# Nanobody mutations against a putative MmcQ-like protein

Target, a putative MmcQ-like protein from Ketogulonicigenium: MMQSIDLHAVTFEHAGAKLGVAMTQPFGPGADVFKLRDKMFCMTMTYQGAPAVTLKCDPERSRFLRDIHPSIIPGYHMNKQHWITVTAGPGVDADLLRFLLDEAYTLIWQSLPKAQRPPLAPG

Starting nanobody (numbered sequentially, as is the target): QVQLVETGGGLVQPGGSLRLSCAASGFTFSKSYMGWARQVPGKGLEWVSYIFSRGFKFYQDSVKGRFTISRDNAKSTVYLQMNSLKPEDTAVYYCATYPSSSSSSSGGYSWGQGTQVTVSS

Predicted complex (target, then binder):
């Protein structure tokens, strides 16, 4: 198991592999924005000089995660109720990040008209 | 209306095992976030483990590899299997769910009454 998580590499690999996802760099190199049907669900970034990932999150999950994980904070420069920013810290590993990316993708998927939704992969 | 009832605590020797259960009622268990926290004598409350509705699990570092959280949605029950117990695991263990229907002054959680776990030679 890695001593520290590479937040950007995990995000690029996991979010980039999701069906229907487009990745762009509207703010230049070092910040990748991942979208489903032109709606963002996560973005890689730098926060206070360190790698971070901002992703969509329902408000109740956001409060629960932030109570438990000090390195998870309200979405930086985003709506604080529906976004979180994840930085490296205790309890933040690749499995948690992949889970949060899955949930962020699902939130955007659910917001789409049914005709526009990619099929969700089974399992 | 929310009720959480912990069972399975007791006295056990170091290296022993216990299985805690938390029977839940009064809310939609299958969509809930469930957790275990513990109150070590003379210290504050600390989170031990949690499980999301879709089965993602977290463990604090001191219990990884020894404790396993699980849930049975059909029985509205969350479990904490505790193996290789150490004296420092001695605490009152509380089951919790979030969000509570109650005041935000409780931090938004509903808590059970707790079950004592004592690890002593």
């Amino acid at each position: 198991m890695m001593q520290s998580i590479d937040l950007h590499a995990v995000t690029f690999e996991h979010a980039g592999a999701k069906l229907g996802v487009a990745m762009t760099q509207p703010f230049g190199p070092g910040a990748d924005v991942f979208k489903l049907r032109d709606k963002m669900f996560c973005m890689t970034m730098t926060y206070q000089g360190a790698p971070a990932v901002t992703l969509k999150c329902d408000p109740e999950r956001s409060r629960f995660l932030r109570d438990i994980h000090p390195s998870i904070i309200p979405g930086y420069h985003m709506n604080k109720q529906h976004w979180i920013t994840v930085t490296a810290g205790p309890g933040v590993d690749a499995d948690l990040l992949r889970f949060l990316l899955d949930e962020a993708y699902t939130l955007i998927w659910q917001s789409l008209p049914k005709a526009q939704r990619p099929p969700l992969a089974p399992g | 209306q929310v009720q959480l009832v912990e069972t399975g605590g007791g006295l056990v020797q170091p290296g022993g095992s216990l299985r805690l259960s938390c029977a839940a009622s009064g809310f939609t268990f299958s969509k809930s976030y469930m957790g275990w926290a513990r109150q070590v004598p003379g210290k504050g409350l600390e989170w031990v483990s949690y499980i999301f509705s879709r089965g993602f699990k977290f463990y604090q570092d001191s219990v990884k590899g020894r404790f396993t959280i699980s849930r049975d949605n059909a029985k509205s029950t969350v479990y904490l299997q505790m193996n290789s117990l150490k004296p420092e695991d001695t605490a009152v263990y509380y089951c919790a769910t979030y969000p509570s229907s109650s005041s935000s002054s409780s931090g938004g959680y509903s808590w059970g009454q707790g079950t004592q776990v004592t690890v002593s030679s």

All structures and outcomes here are computed rather than measured, and real binding may differ.

## CDR2 and CDR3 contacts

Q: In CDR2, binder Phe56 rests against target Asp95, Leu96 and Phe99. Is F56L predicted to make the binder less effective?

A: Yes, far less effective, so the starting design remains the baseline. The mutant cannot be placed reliably; leucine may be too small to replace the ring.

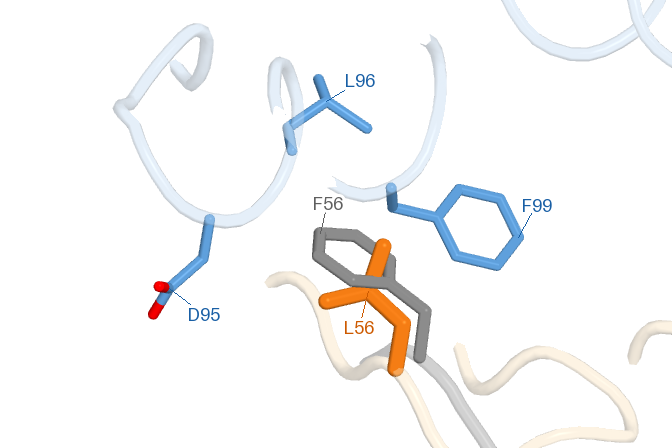
F56L beside target Asp95, Leu96 and Phe99, with the old side chain gray, the new one orange and target residues blue. Here and below, any dashes link polar atoms that lie close in one sampled model; the text counts only contacts that most of the models share.

Q: In CDR3, binder Tyr98 touches target Glu60, Arg63 and Phe64, hydrogen-bonding to Arg63. Is Y98L bad news for predicted binding?

A: No, it's roughly neutral news, and the baseline stays. Leucine loses the hydrogen bond and Phe64. New contacts may compensate: binder Trp47 reaches Phe64, while binder Tyr33 and the Gly107 backbone hydrogen-bond to target Asp58 and Arg63, respectively.

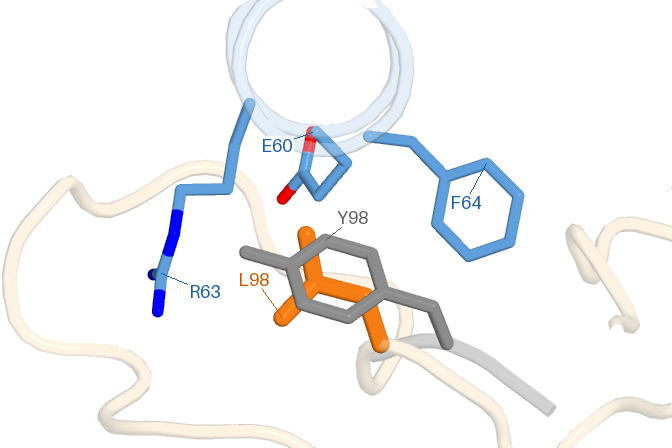
Y98L beside target Glu60, Arg63 and Phe64.

Q: Binder Arg54, in CDR2, forms a salt bridge with target Glu103. Is the R54L mutant a poorer predicted binder than the baseline?

A: Yes, a poorer one, and it is dropped. Leucine only grazes Glu103, and a hydrophobic side chain probably suits this charged spot badly.

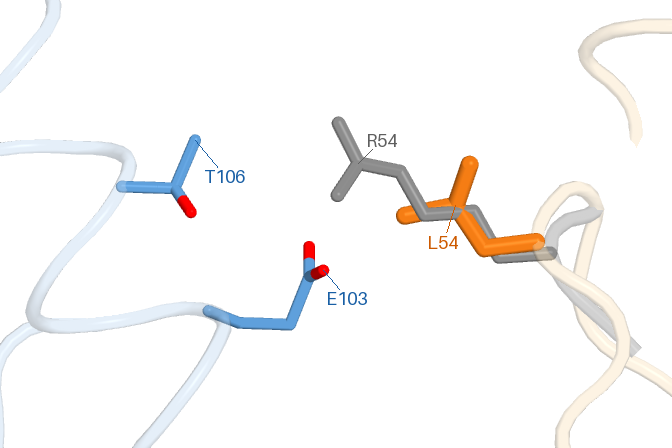
R54L beside target Glu103 and Thr106.

Q: Binder Tyr50, in CDR2, lies against target Phe64 and Ile68 and hydrogen-bonds to His69. Does Y50R render the modelled binder less effective?

A: Yes, far less effective, so tyrosine stays. No dependable binding arrangement emerges, perhaps because burying a charge against this hydrophobic patch is costly.

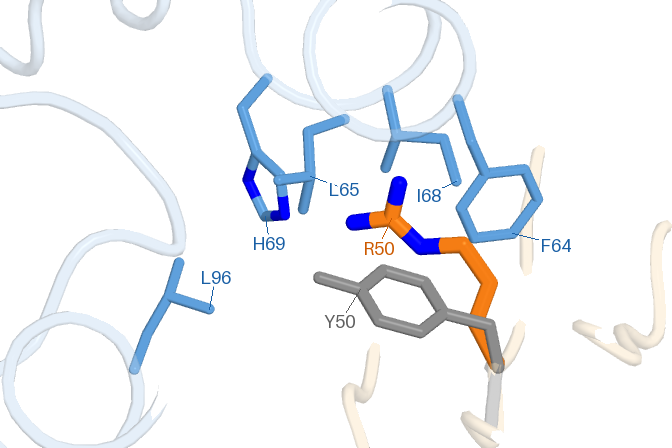
Y50R laid onto the earlier design's pose, with target Phe64, Leu65, Ile68, His69 and Leu96.

Q: Binder Tyr109, in CDR3, contacts target Phe64 and hydrogen-bonds to Asp67. Is Y109I bad news for binding?

A: Yes, predicted binding suffers, and the baseline stands. The mutant's placement is uncertain, but isoleucine has neither ring nor hydroxyl, and both may matter.

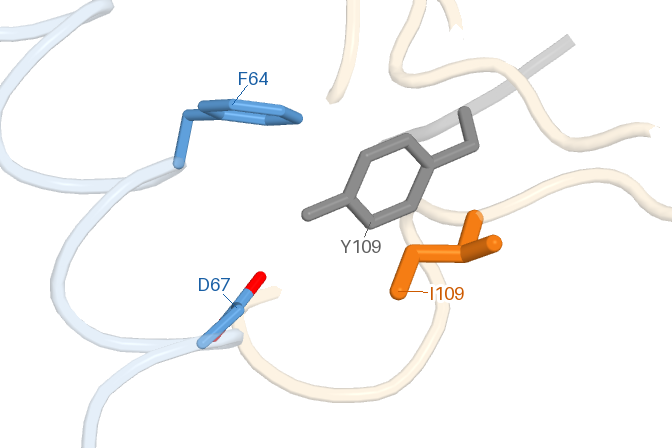
Y109I beside target Phe64 and Asp67.

## CDR2 and neighboring CDR1

Q: R54S removes the binder arginine that pairs with target Glu103. Is this mutant a poorer binder than the baseline?

A: No, it is predicted to be better and becomes the baseline. Serine merely brushes target Phe99, so the contacts do not explain the gain. The salt bridge seems dispensable, and a small polar residue may be easier to accommodate than leucine.

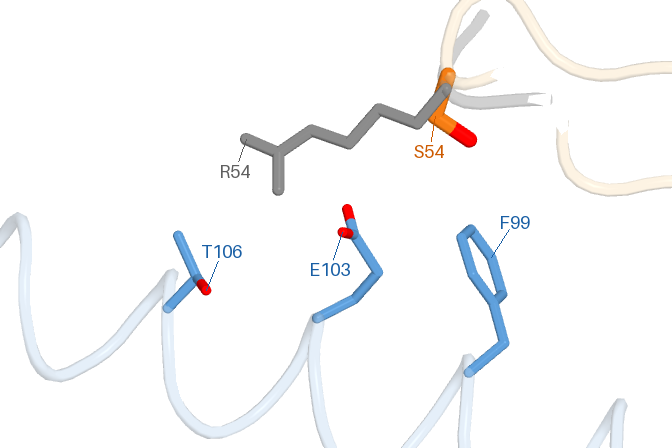
R54S beside target Phe99, Glu103 and Thr106.

Q: Binder Phe56 still meets target Asp95, Leu96 and Phe99. Does adding a hydroxyl through F56Y render the binder less effective?

A: Yes, less effective in the prediction, so phenylalanine stays. Tyrosine keeps Leu96 and Phe99 but loses Asp95, and binder Lys64 loses a salt bridge to target Asp93. These losses may outweigh contacts gained by binder Phe58 and Tyr98.

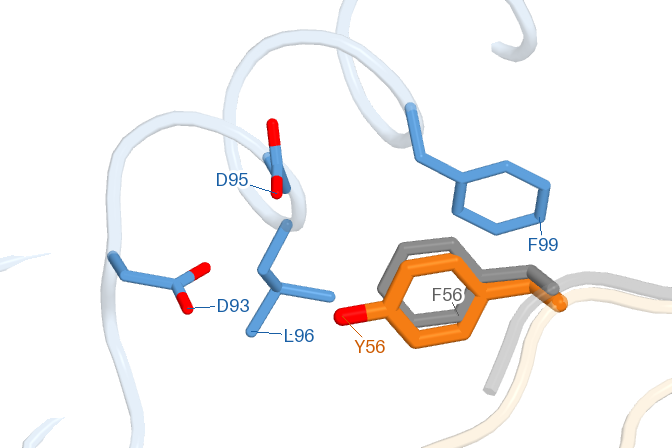
F56Y beside target Asp93, Asp95, Leu96 and Phe99.

Q: In CDR1, binder Tyr33 leans on target Arg61 and Phe64. Is Y33D bad news for binding?

A: No, good news: predicted binding rises, and Y33D joins R54S in the baseline. Aspartate keeps Phe64 and forms a salt bridge with Arg61. A smaller polar residue may suit this charged edge, though the surroundings also shift: binder Trp47 gains target Phe64, for example, while binder Phe52 and Tyr98 lose it.

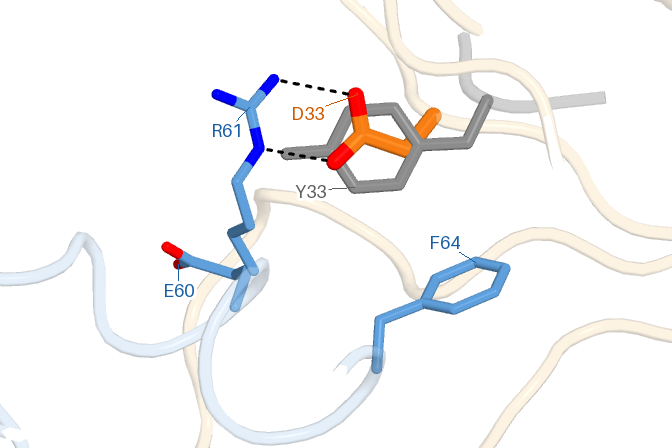
Y33D beside target Glu60, Arg61 and Phe64.

Q: Binder Tyr50 now touches target Phe64, Ile68 and His69, hydrogen-bonding to the histidine. Is the Y50V mutant a poorer predicted binder than the baseline?

A: Yes, a poorer one, and it is set aside. Valine keeps Phe64 and Ile68 but no longer reaches His69, which probably costs more than new CDR3 contacts return.

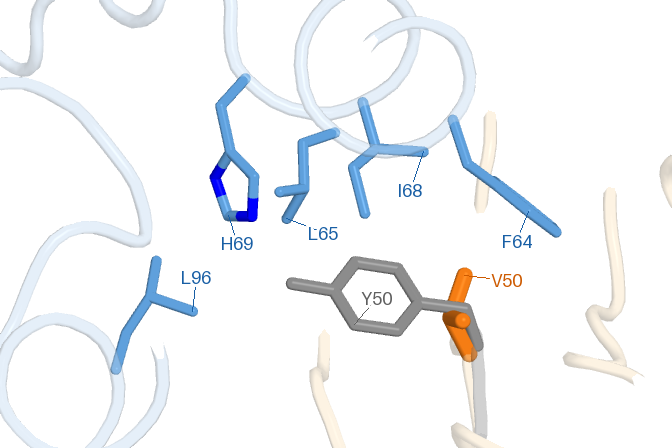
Y50V beside target Phe64, Leu65, Ile68, His69 and Leu96.

## The aromatic contacts and their surroundings

Q: Binder Tyr109 touches target Phe64 and hydrogen-bonds to Asp67. Is Y109R expected to make the binder less effective?

A: Yes, far less effective, and the baseline holds. Arginine forms a salt bridge with Asp67 but gives up Phe64. Binder Phe58 also shifts from target Ile68 and His69 to Leu96 and Phe99. Charge pairing apparently cannot replace the ring's packing.

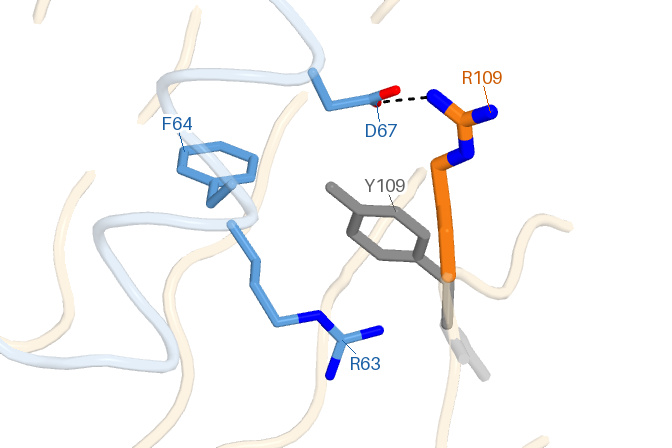
Y109R beside target Arg63, Phe64 and Asp67.

Q: With Asp33 now in the binder, its Phe56 still contacts target Asp95, Leu96 and Phe99. Is F56Y bad news in this setting?

A: Yes, predicted binding suffers, and the mutation is not kept. Tyrosine again loses Asp95, and binder Tyr50 loses its packing against target His69. A new hydrogen bond from binder Tyr109 to the backbone of target Arg63 seems insufficient compensation.

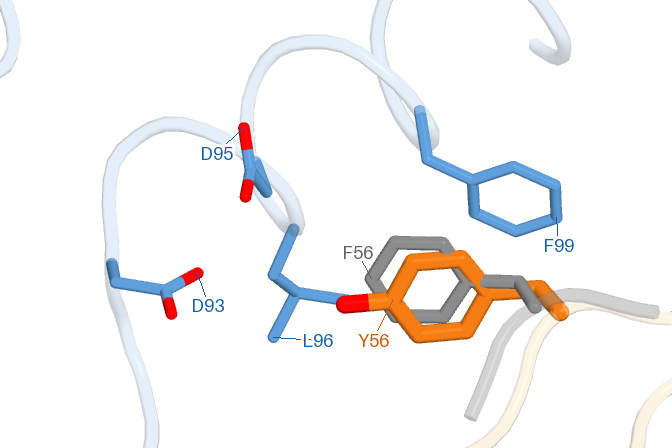
F56Y with target Asp93, Asp95, Leu96 and Phe99.

Q: Binder Ser53 and Ser100 lightly touch target Arg61 and Glu60, respectively. Binder Tyr98 meets target Glu60 and Arg63, and binder Tyr109 holds target Phe64 and Asp67. Is the S53R/Y98W/S100I/Y109F mutant a poorer predicted binder than the baseline?

A: Yes, far poorer, and it is discarded. Arg53 puts a positive charge near Arg61, Trp98 loses Glu60, Ile100 only skims it, and Phe109 loses Asp67. Repulsion and the missing hydrogen bond are plausible causes, but neither is isolated.

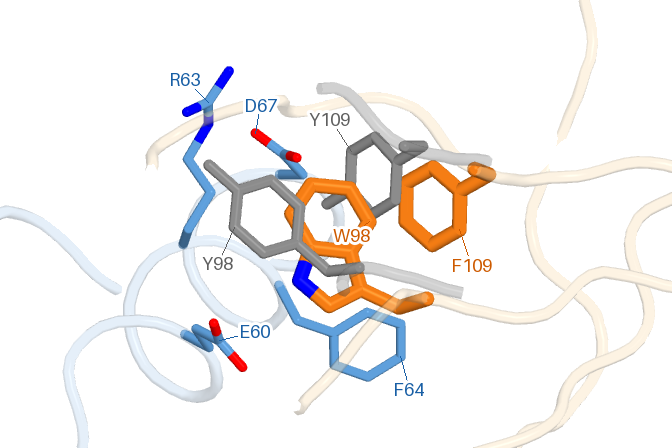
Y98W/Y109F beside target Glu60, Arg63, Phe64 and Asp67.

Q: Binder Phe56 covers target Asp95, Leu96 and Phe99, while binder Tyr98 and Tyr109 span target Glu60, Arg63, Phe64 and Asp67. Binder Ser104 has no regular partner. Does F56M/Y98K/S104E/Y109D render the modelled binder less effective?

A: Yes, far less effective, leaving the baseline unchanged. The complex is too uncertain to read contacts from. Removing three rings and placing an acid near Asp67 could both contribute.

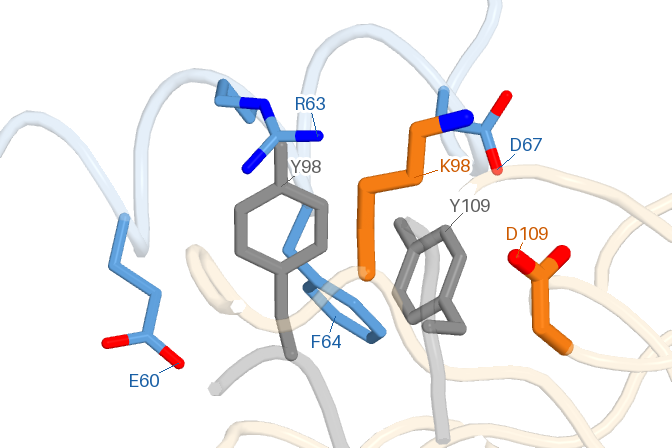
Y98K/Y109D beside target Glu60, Arg63, Phe64 and Asp67.

Q: Binder Tyr50 contacts target Phe64, Ile68 and His69, and binder Ser54 touches target Phe99. Binder Phe56 meets target Asp95, Leu96 and Phe99, while Pro99 in CDR3 grazes target Glu60. Is Y50V/S54R/F56Y/P99Q bad news for binding?

A: No, good news: predicted binding rises, and all four mutations enter the baseline. Val50 keeps Phe64 and Ile68, Arg54 restores the salt bridge to target Glu103, and Gln99 still only brushes Glu60. Tyr56 retains Leu96 and Phe99 and now hydrogen-bonds to His69.

Y50V and F56Y each fared worse alone, so they may cooperate, with Tyr56 taking over the histidine that Tyr50 releases. The other two mutations could also contribute.

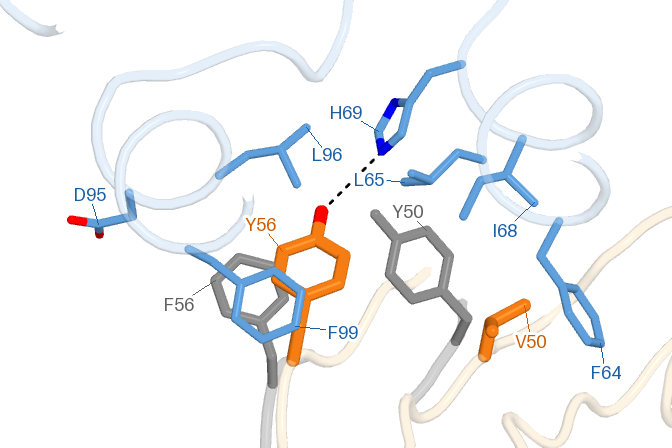
Y50V/F56Y beside target Phe64, Ile68, His69, Asp95, Leu96 and Phe99.

## Positions across the three loops

Q: Binder Ser103, in CDR3, makes no lasting target contact. Is the S103G mutant a poorer predicted binder than the baseline?

A: No, about equivalent, and serine stays. Glycine finds no consistent partner either, probably because this position lies outside the interface.

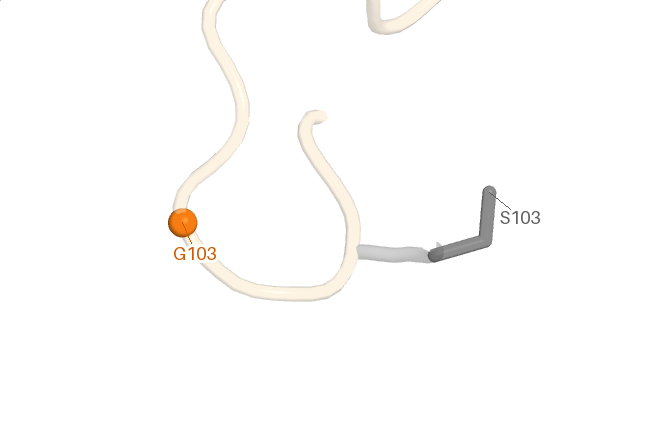
S103G with the old binder laid onto the new pose and no target residue close enough to draw.

Q: Binder Tyr56 hydrogen-bonds to target His69 and rests against Leu96 and Phe99. Is Y56P predicted to make the binder less effective?

A: Yes, far less effective, so tyrosine stays. Proline keeps Leu96 and Phe99 but loses the hydrogen bond, and binder Arg54 and Tyr109 lose some packing. Its rigid backbone may also distort CDR2.

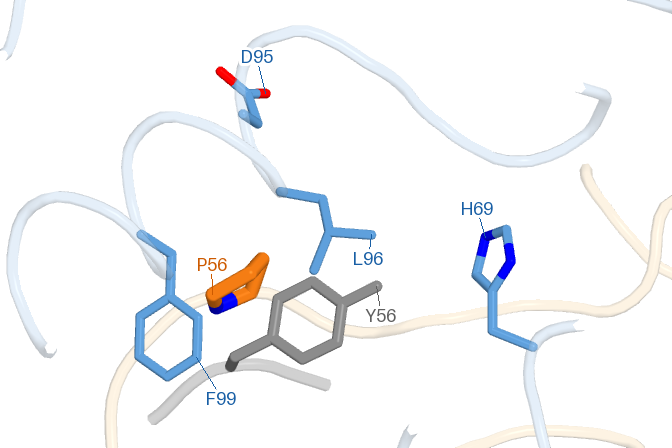
Y56P beside target His69, Asp95, Leu96 and Phe99.

Q: Binder Asp33 forms a salt bridge with target Arg61 and touches Phe64. Is D33H bad news for predicted binding?

A: No, it's about neutral, and aspartate stays. Histidine touches target Glu60, Arg61 and Phe64 and hydrogen-bonds to Asp58. Binder Ser53 loses a hydrogen bond while the Gly107 backbone gains one. The exchanges may balance, suggesting that a negative charge is not essential here.

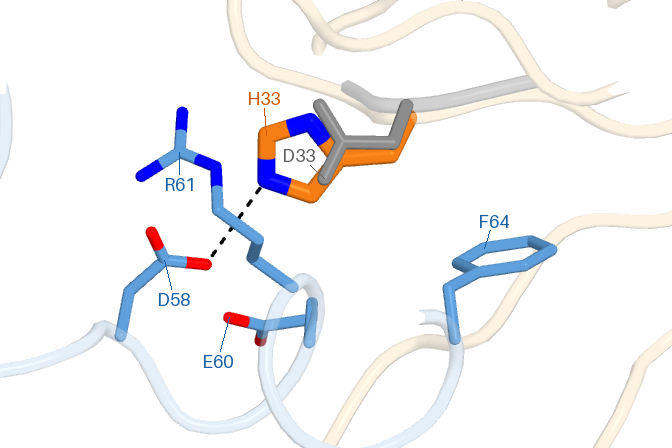
D33H beside target Asp58, Glu60, Arg61 and Phe64.

## The whole interface

The best design carries Y33D/Y50V/F56Y/P99Q, with position 54 back to arginine, and is predicted to bind far better than the start, with a confidently modelled interface.

Final sequence: QVQLVETGGGLVQPGGSLRLSCAASGFTFSKSDMGWARQVPGKGLEWVSVIFSRGYKFYQDSVKGRFTISRDNAKSTVYLQMNSLKPEDTAVYYCATYQSSSSSSSGGYSWGQGTQVTVSS

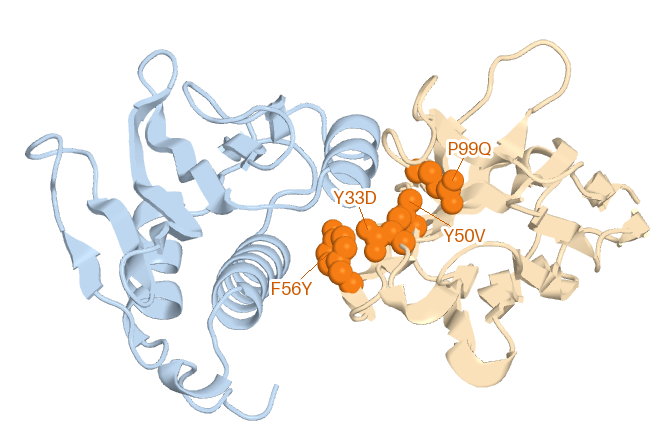
The final complex, with the target pale blue, the binder pale orange and side chains that differ from the start as orange spheres.

The predictions favor hydrophobic cover over the target's helical face: binder Trp47 and Val50 on target Phe64 and Ile68, binder Phe52 on target Leu65 and Phe99, and binder Phe58 on target Ile68 and His69. Binder position 56 does best with an aromatic ring against target Leu96 and Phe99. Tyrosine is favored at binder position 109, where it reaches both target Phe64 and Asp67, and at either 50 or 56 to hydrogen-bond to target His69.

Around this core, the binder has more latitude: aspartate or histidine at 33, serine or arginine at 54 depending on context, tyrosine or leucine at 98, and serine or glycine at 103. The predictions argue against arginine at 50 or 109, leucine at 54, nonaromatic residues at 56 or 109, and introducing Y50V or F56Y alone.